# Side-chain swaps in a minibinder against CheX

The target was the chemotaxis signal relay system protein CheX from Rhodobacterales, possibly just one domain of it.

Target sequence: MDDVLKLPETMDVARARTLFDDLFRRRGTPLTIDASRVEKASALAVEVMVASARQWRSDGISFAIAPMSDAMLETCGGLGLDPGTFMPAHAPIAKEGGAR

Starting binder: SSKSLKELFLEKAKEVEERYPNASDEDKVDVLFGLIEDDVIEMEGGFEELEKIVKEVRSKFTPEQREFAKKRLKKLEKIVKELQ

Co-folded model of the target and the binder:
């Protein structure tokens, strides 16, 4: 049973610092981050999620960011990050085509 | 209340290592720099001070982390110059 953490429309630096602490608290449990509402995200927010995704993977515990808004995908692209890094093994195919 | 940039940097480096021991060296450096970047940008002479700090504490980084830190410093330098 996965917890779902819903991100707000704006993930500014302050909210990214909160996310940093919140993800530490949740480490050790399966987690899905719902980024469908994100309209603007700081680089720190993305960097925290990437680091967390790798840590969860090392722990052998499910971690995913799904769904992602178009704005979230654009932020990851602008940072040179592959959004597939933190998608589940069966990531939504629609994200790839941008249809959803 | 007047935590130096060096104290903040070292505090955040310790937090990142404690929270993400198995993340990649690149991930750790990216989060670390992301956690302190606004403080550096807002501080007069902050970039130059950060360069000095990174050099002073290089023994606390792995060789790979040192390389990623150099890359992040170059990116931050560009940002600081563009804001001036």

All the structures here were modeled, so read every effect on binding as a prediction rather than a measurement.

## Step 1: D30->E

Binder D30, in helix 2, rested against target E47 despite their shared negative charge. Lengthening it to glutamate was computed to be unfavorable. E30 kept that awkward pairing, binder D39 lost its salt bridge to target R17, and binder K12 came near the same arginine. The longer side chain may have nudged the binder out of position.

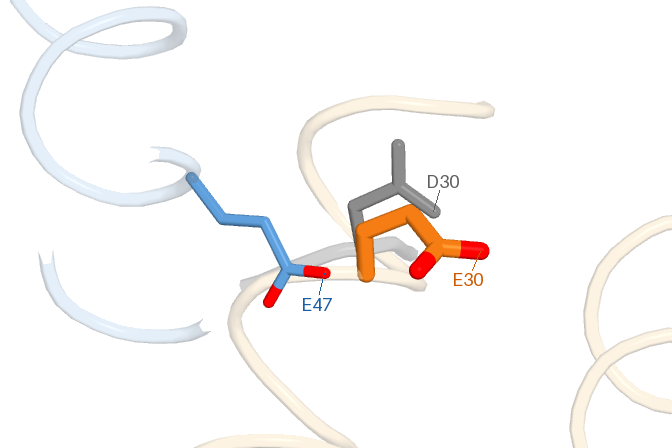
D30->E beside target E47, with the old side chain gray, the new one orange and target residues blue. Throughout, dashed lines are the polar contacts of just the one model drawn; some don't hold up in repeat predictions, and the text doesn't count them.

## Step 2: Y20->H, D27->M, L35->I

Binder Y20, in a loop, lay against target F20, A51 and S52, hydrogen bonding to the serine. D27 touched target A51 and formed a salt bridge with R54, while L35 contacted target F20 and L44 and made a backbone hydrogen bond to R17.

The trio was computed to be strongly unfavorable. The model could not place the binder reliably, so no single swap could be blamed.

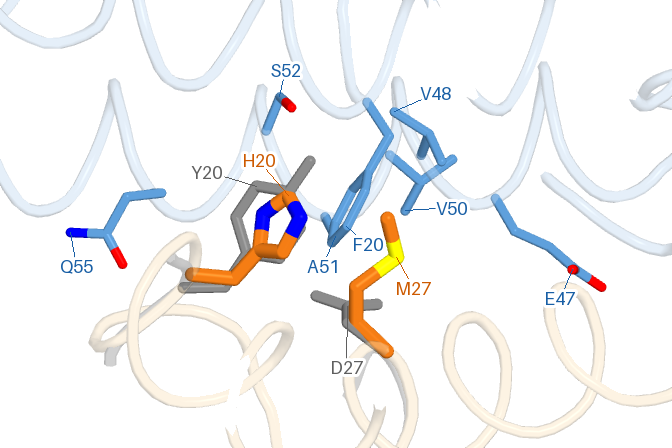
Y20->H and D27->M overlaid on the earlier pose, near target F20, A51, S52 and Q55.

## Step 3: E15->P, L35->Y, D39->A

On the binder, E15 in helix 1 touched target F20, L35 met target R17, F20 and L44, and D39 paired with R17. Swapping all three was computed to be highly unfavorable and left no trustworthy binding pose. Proline tends to disrupt helices and alanine cannot form a salt bridge, but the effects could not be separated.

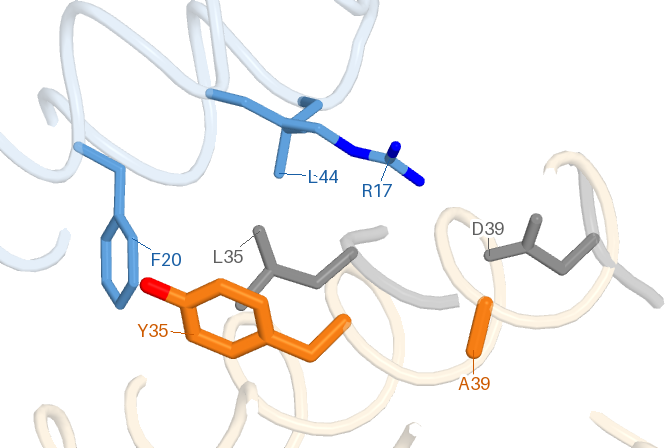
L35->Y and D39->A laid onto the earlier pose, with target R17, F20 and L44.

## Step 4: Y20->F

This swap removed only the hydroxyl from binder Y20, which sat against target F20 and A51 and hydrogen bonded to S52. It was computed to be favorable, and the variant became the parent sequence.

The new ring contacted target F20, S52 and Q55, and binder R19 gained a backbone hydrogen bond to target R27. Burying a hydroxyl costs it its contact with water, and the bond to S52 may not have repaid that cost.

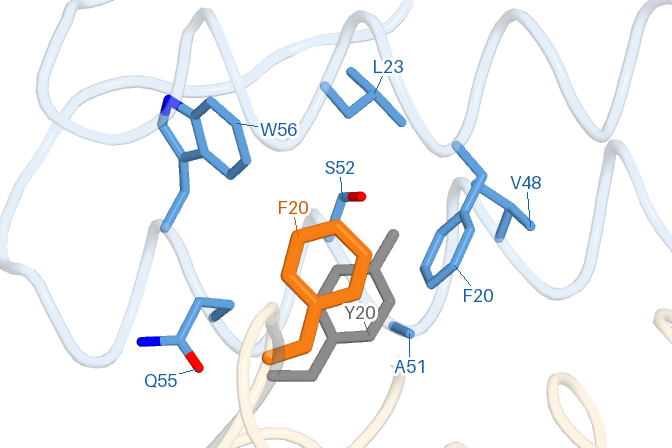
Y20->F among target F20, L23, V48, A51, S52, Q55 and W56.

## Step 5: E15->W

In the parent sequence, binder E15 only grazed target F20. Tryptophan here was computed to be very unfavorable, with no dependable placement of the binder. A second aromatic ring might seem a natural partner for the target's phenylalanine, but perhaps there was no room for one this large.

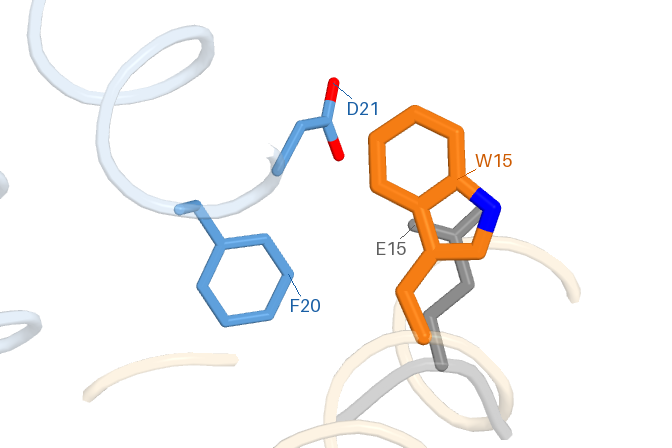
E15->W beside target F20 and D21.

## Step 6: L35->Y

Binder L35 lay against target F20 and L44, with a backbone hydrogen bond to R17. On its own, the tyrosine swap was computed to be strongly unfavorable.

Y35 kept the backbone bond, touched target R17 and F20, and added a hydrogen bond to D21, but it left L44. Leucine probably fitted this hydrophobic patch in a way the longer ring could not. This swap could have been enough to explain step 3.

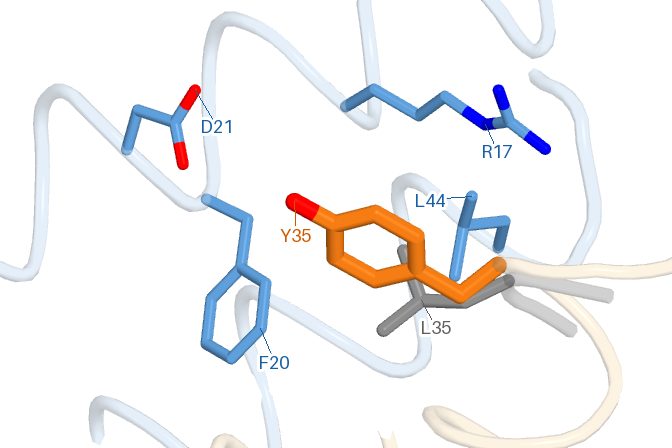
L35->Y with target R17, F20, D21 and L44.

## Step 7: N22->D

Binder loop residue N22 touched target Q55 and S58, with backbone and side-chain hydrogen bonds to Q55. Aspartate was computed to be favorable and was carried into the parent sequence.

D22 preserved those contacts and added a hydrogen bond to target S58. A carboxylate is a good acceptor for a serine hydroxyl, which apparently outweighed the nearby negative charge of target D59.

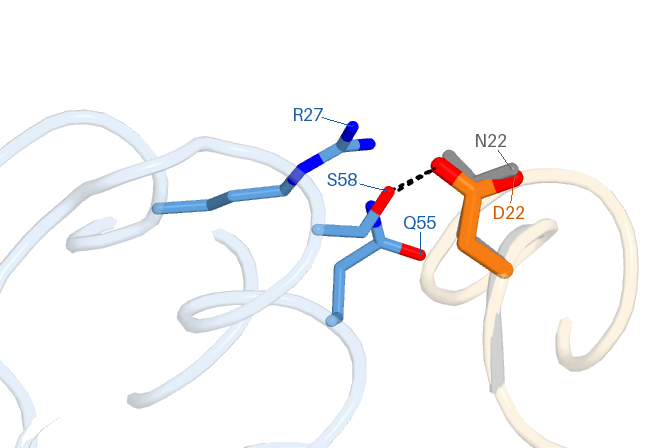
N22->D next to target R27, Q55 and S58.

## Step 8: D30->F, V31->I, D38->H

All three sat in the binder's helix 2. D30 touched target E47, V31 nestled against target F20, E47 and V48, and D38 brushed target V13 and R17. The combination was computed to be unfavorable.

F30 reached target A43 as well as E47, I31 kept the valine's partners, and H38 made no consistent contact. Binder R72 lost its salt bridge to E47, and binder D27 came close to that acid. Added bulk around E47 was a plausible cause, though no swap was isolated.

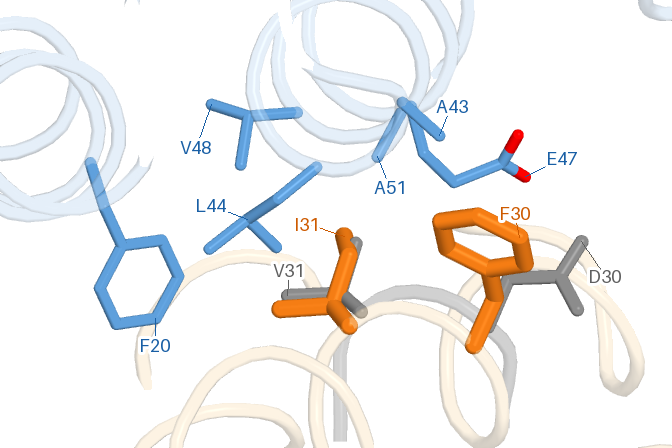
V31->I and D30->F against target F20, A43, L44, E47, V48 and A51.

## Step 9: D22->L

Binder D22 hydrogen bonded to target Q55 and S58, close to D59. Replacing it with leucine was computed to be unfavorable.

L22 still touched Q55 and S58 and kept the backbone bond, but the side-chain hydrogen bonds vanished, and binder P21 slipped off Q55. Neither relief from target D59 nor a new contact between binder F20 and target L23 compensated, suggesting that polar bonding mattered most here.

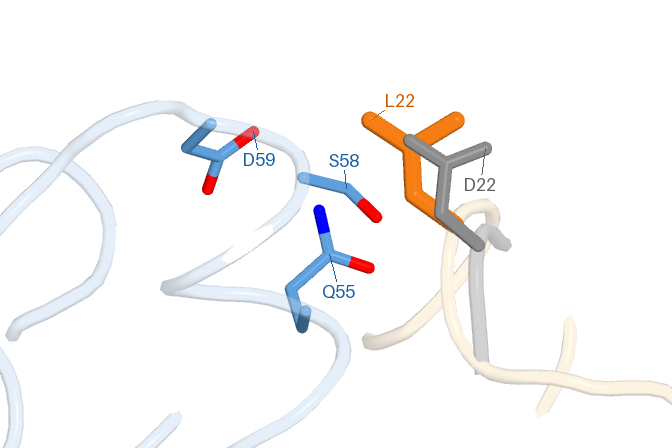
D22->L facing target Q55, S58 and D59.

## Step 10: E15->D

Binder E15, lightly touching target F20, was shortened to aspartate. The swap was computed to be essentially neutral, so the parent sequence stayed. Both D15 and binder V16 settled against target F20 without a clear benefit. This position seemed to tolerate modest polar side chains.

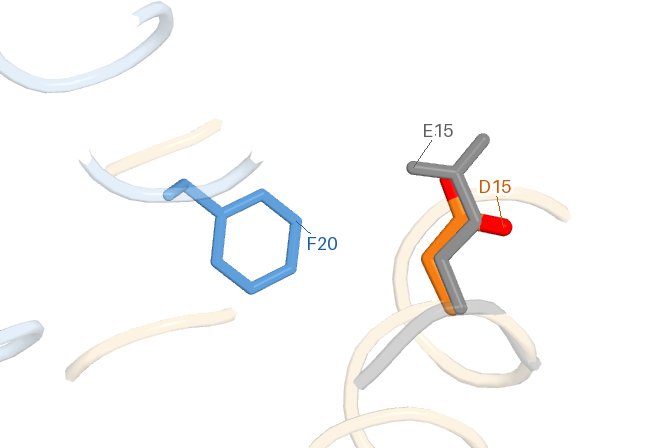
E15->D beside target F20.

## Step 11: G34->W

Binder G34, in helix 2, made only glancing contact with target L44. Putting tryptophan there was computed to be severely unfavorable.

W34 spread over target A43, L44 and E47, but the salt bridge from binder R72 to E47 broke, and binder D27 ended up near E47, as in step 8. Glycine probably allowed a close approach of the helices that the indole obstructed.

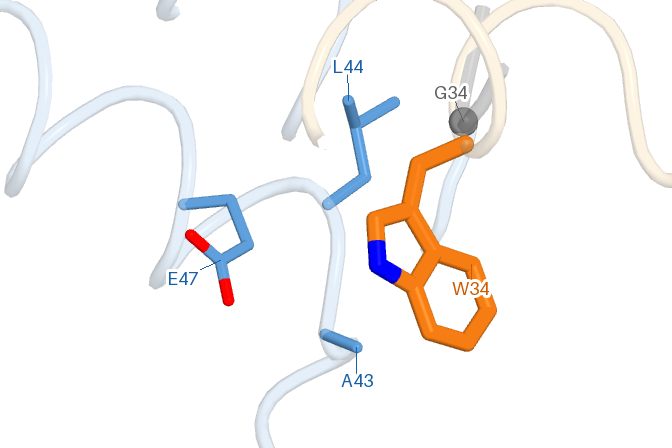
G34->W against target A43, L44 and E47.

## Step 12: E18->L, D27->Y, V31->Y

Binder E18 skimmed target F24 and R27, D27 met target A51 and R54, and V31 sat against target F20, E47 and V48. Together these swaps were computed to be strongly unfavorable, and no convincing pose emerged. Losing the R54 salt bridge or crowding the valine's site could have contributed, but neither was tested alone.

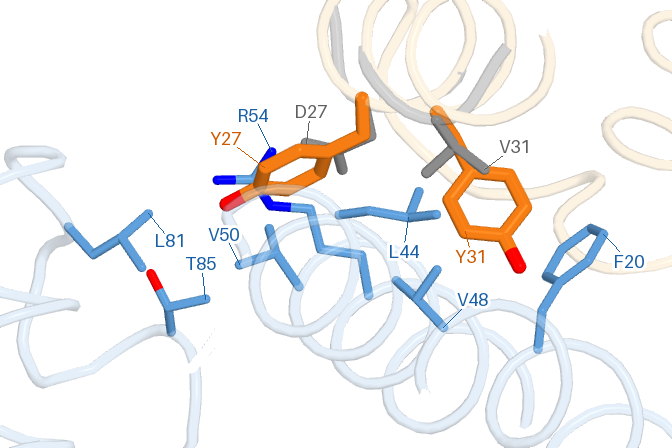
V31->Y and D27->Y superposed on the earlier pose, with target residues including F20, L44, V48, V50 and R54.

## Step 13: E15->Q, D27->E, D30->N

Binder E15 was just in reach of target F20, D27 touched target A51 and paired with R54, and D30 lay against target E47. This set was computed to be favorable, and all three swaps entered the parent sequence.

Q15 and binder V16 rested on target F20, and binder P21 touched target R27. E27 kept the salt bridge while extending to target V50, and N30 contacted E47 without a charge conflict. Better packing or reduced repulsion might have helped, but the credit belonged to the set.

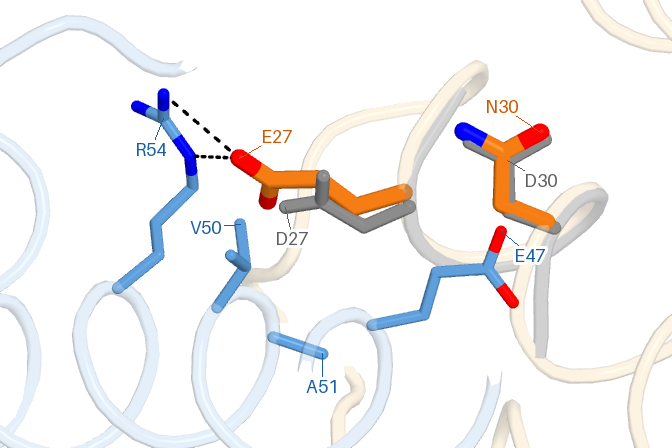
D27->E and D30->N with target E47, V50, A51 and R54.

## Step 14: N30->Y

Binder N30 leaned on target E47. A tyrosine in its place was computed to be unfavorable. Y30 still touched E47, but binder R72 lost its salt bridge to that residue, echoing the F30 variant. A large ring here probably interfered with the pairing.

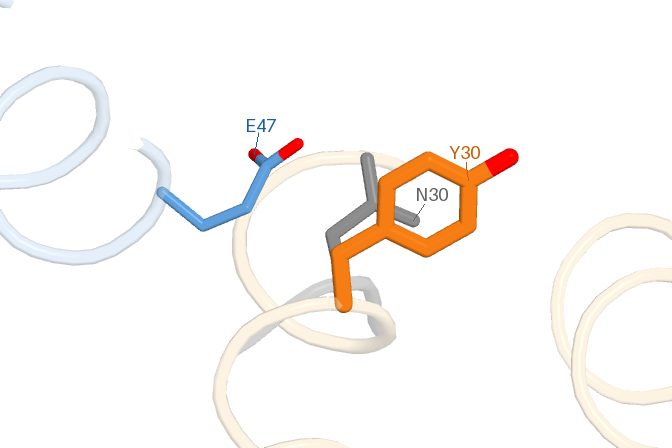
N30->Y next to target E47.

## Step 15: P21->S

Binder P21 sat in the loop against target R27 and Q55. Serine was computed to make little difference and was not kept. S21 gave up that packing for a backbone hydrogen bond to Q55, while binder D38 touched target V13. The gains and losses may simply have canceled.

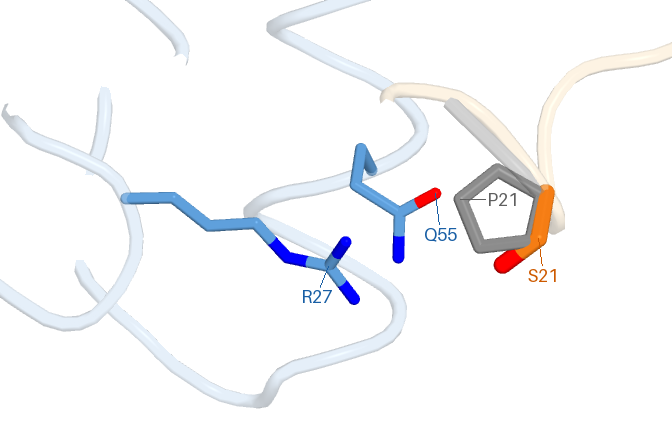
P21->S near target R27 and Q55.

## Step 16: N30->D

This swap returned binder N30, which touched target E47, to the original aspartate. It was computed to be about neutral, and N30 stayed.

D30 kept the contact and restored the like-charge pairing at no evident cost. Size therefore seemed more important than charge here, and the gain in step 13 more likely came from Q15, E27 or both.

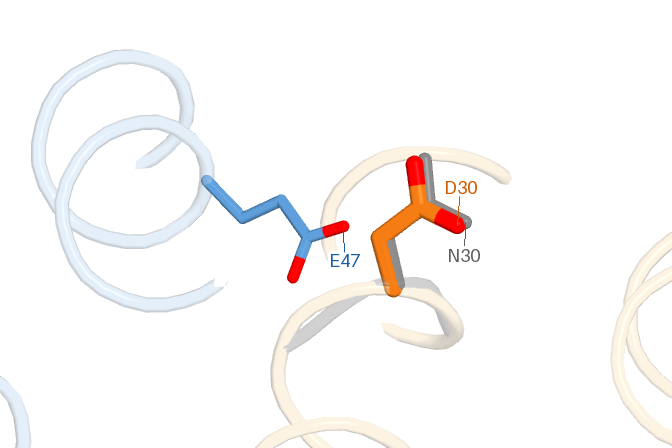
N30->D beside target E47.

## Step 17: D38->E

Binder D38 had only marginal contact with target V13 and R17. With glutamate, the effect was computed to be negligible, leaving the parent sequence unchanged. E38 reached V13 but formed no salt bridge with R17, so the extra length apparently bought little.

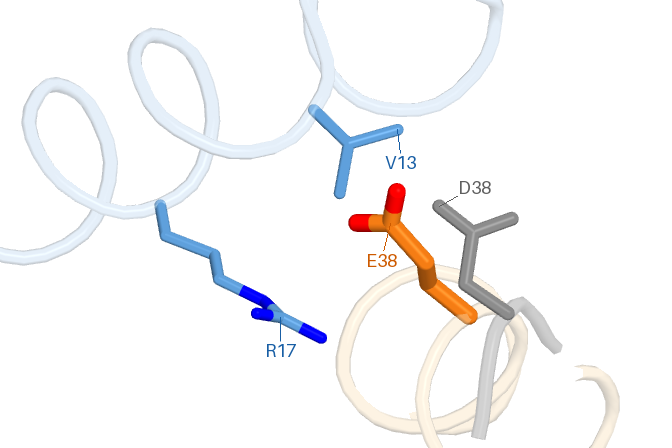
D38->E near target V13 and R17.

## Step 18: D38->V

The same binder aspartate, at the fringe of target V13 and R17, was swapped for valine. This was computed to be neither favorable nor unfavorable, and it was not adopted. V38 also touched V13. Since acidic and hydrophobic side chains fared alike, the position probably contributed little.

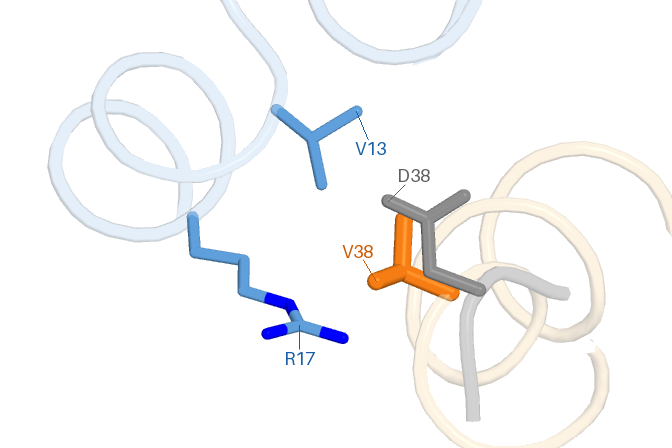
D38->V alongside target V13 and R17.

## The resulting design and what CheX wants

The best design came from step 13 and carried E15->Q, Y20->F, N22->D, D27->E and D30->N. It was computed to be far more favorable than the start, with a confidently modeled interface.

Final binder: SSKSLKELFLEKAKQVEERFPDASDEEKVNVLFGLIEDDVIEMEGGFEELEKIVKEVRSKFTPEQREFAKKRLKKLEKIVKELQ

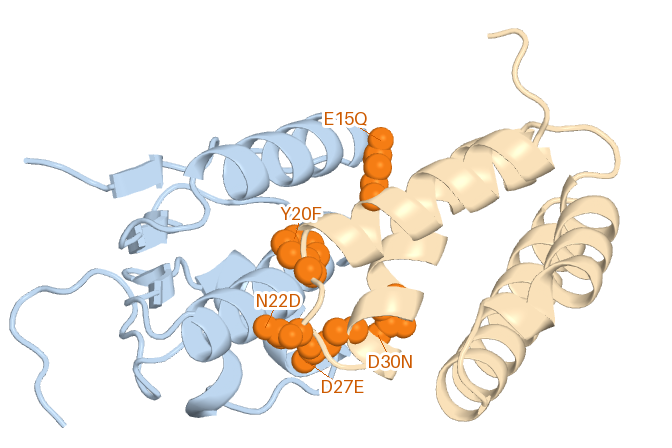
The whole final complex, with the target pale blue, the binder pale orange and the side chains that differ from the start as orange spheres.

The predictions favored a snug hydrophobic center around target F20, L44, V48 and A51, covered by binder V16, F20, A23, V31 and L35. Phenylalanine was preferred over tyrosine at binder position 20, leucine over tyrosine at 35, and glycine over tryptophan at 34.

Around that center, they favored a hydrogen bond acceptor at binder position 22, with aspartate best for target Q55 and S58. The final model also paired binder R19 with target D21, binder E27 with target R54, binder D39 with target R17, and binder R72 with target E47. Every variant recorded as losing the R72 pairing fared worse, although each also added bulk nearby.

Binder position 30 did best with a short polar side chain, either asparagine or aspartate, and position 15 accepted modest polar ones. Positions 21 and 38 tolerated the single swaps tried. The predictions argued most clearly against large aromatics at binder positions 15, 30, 34 and 35, even where the ring made new contacts.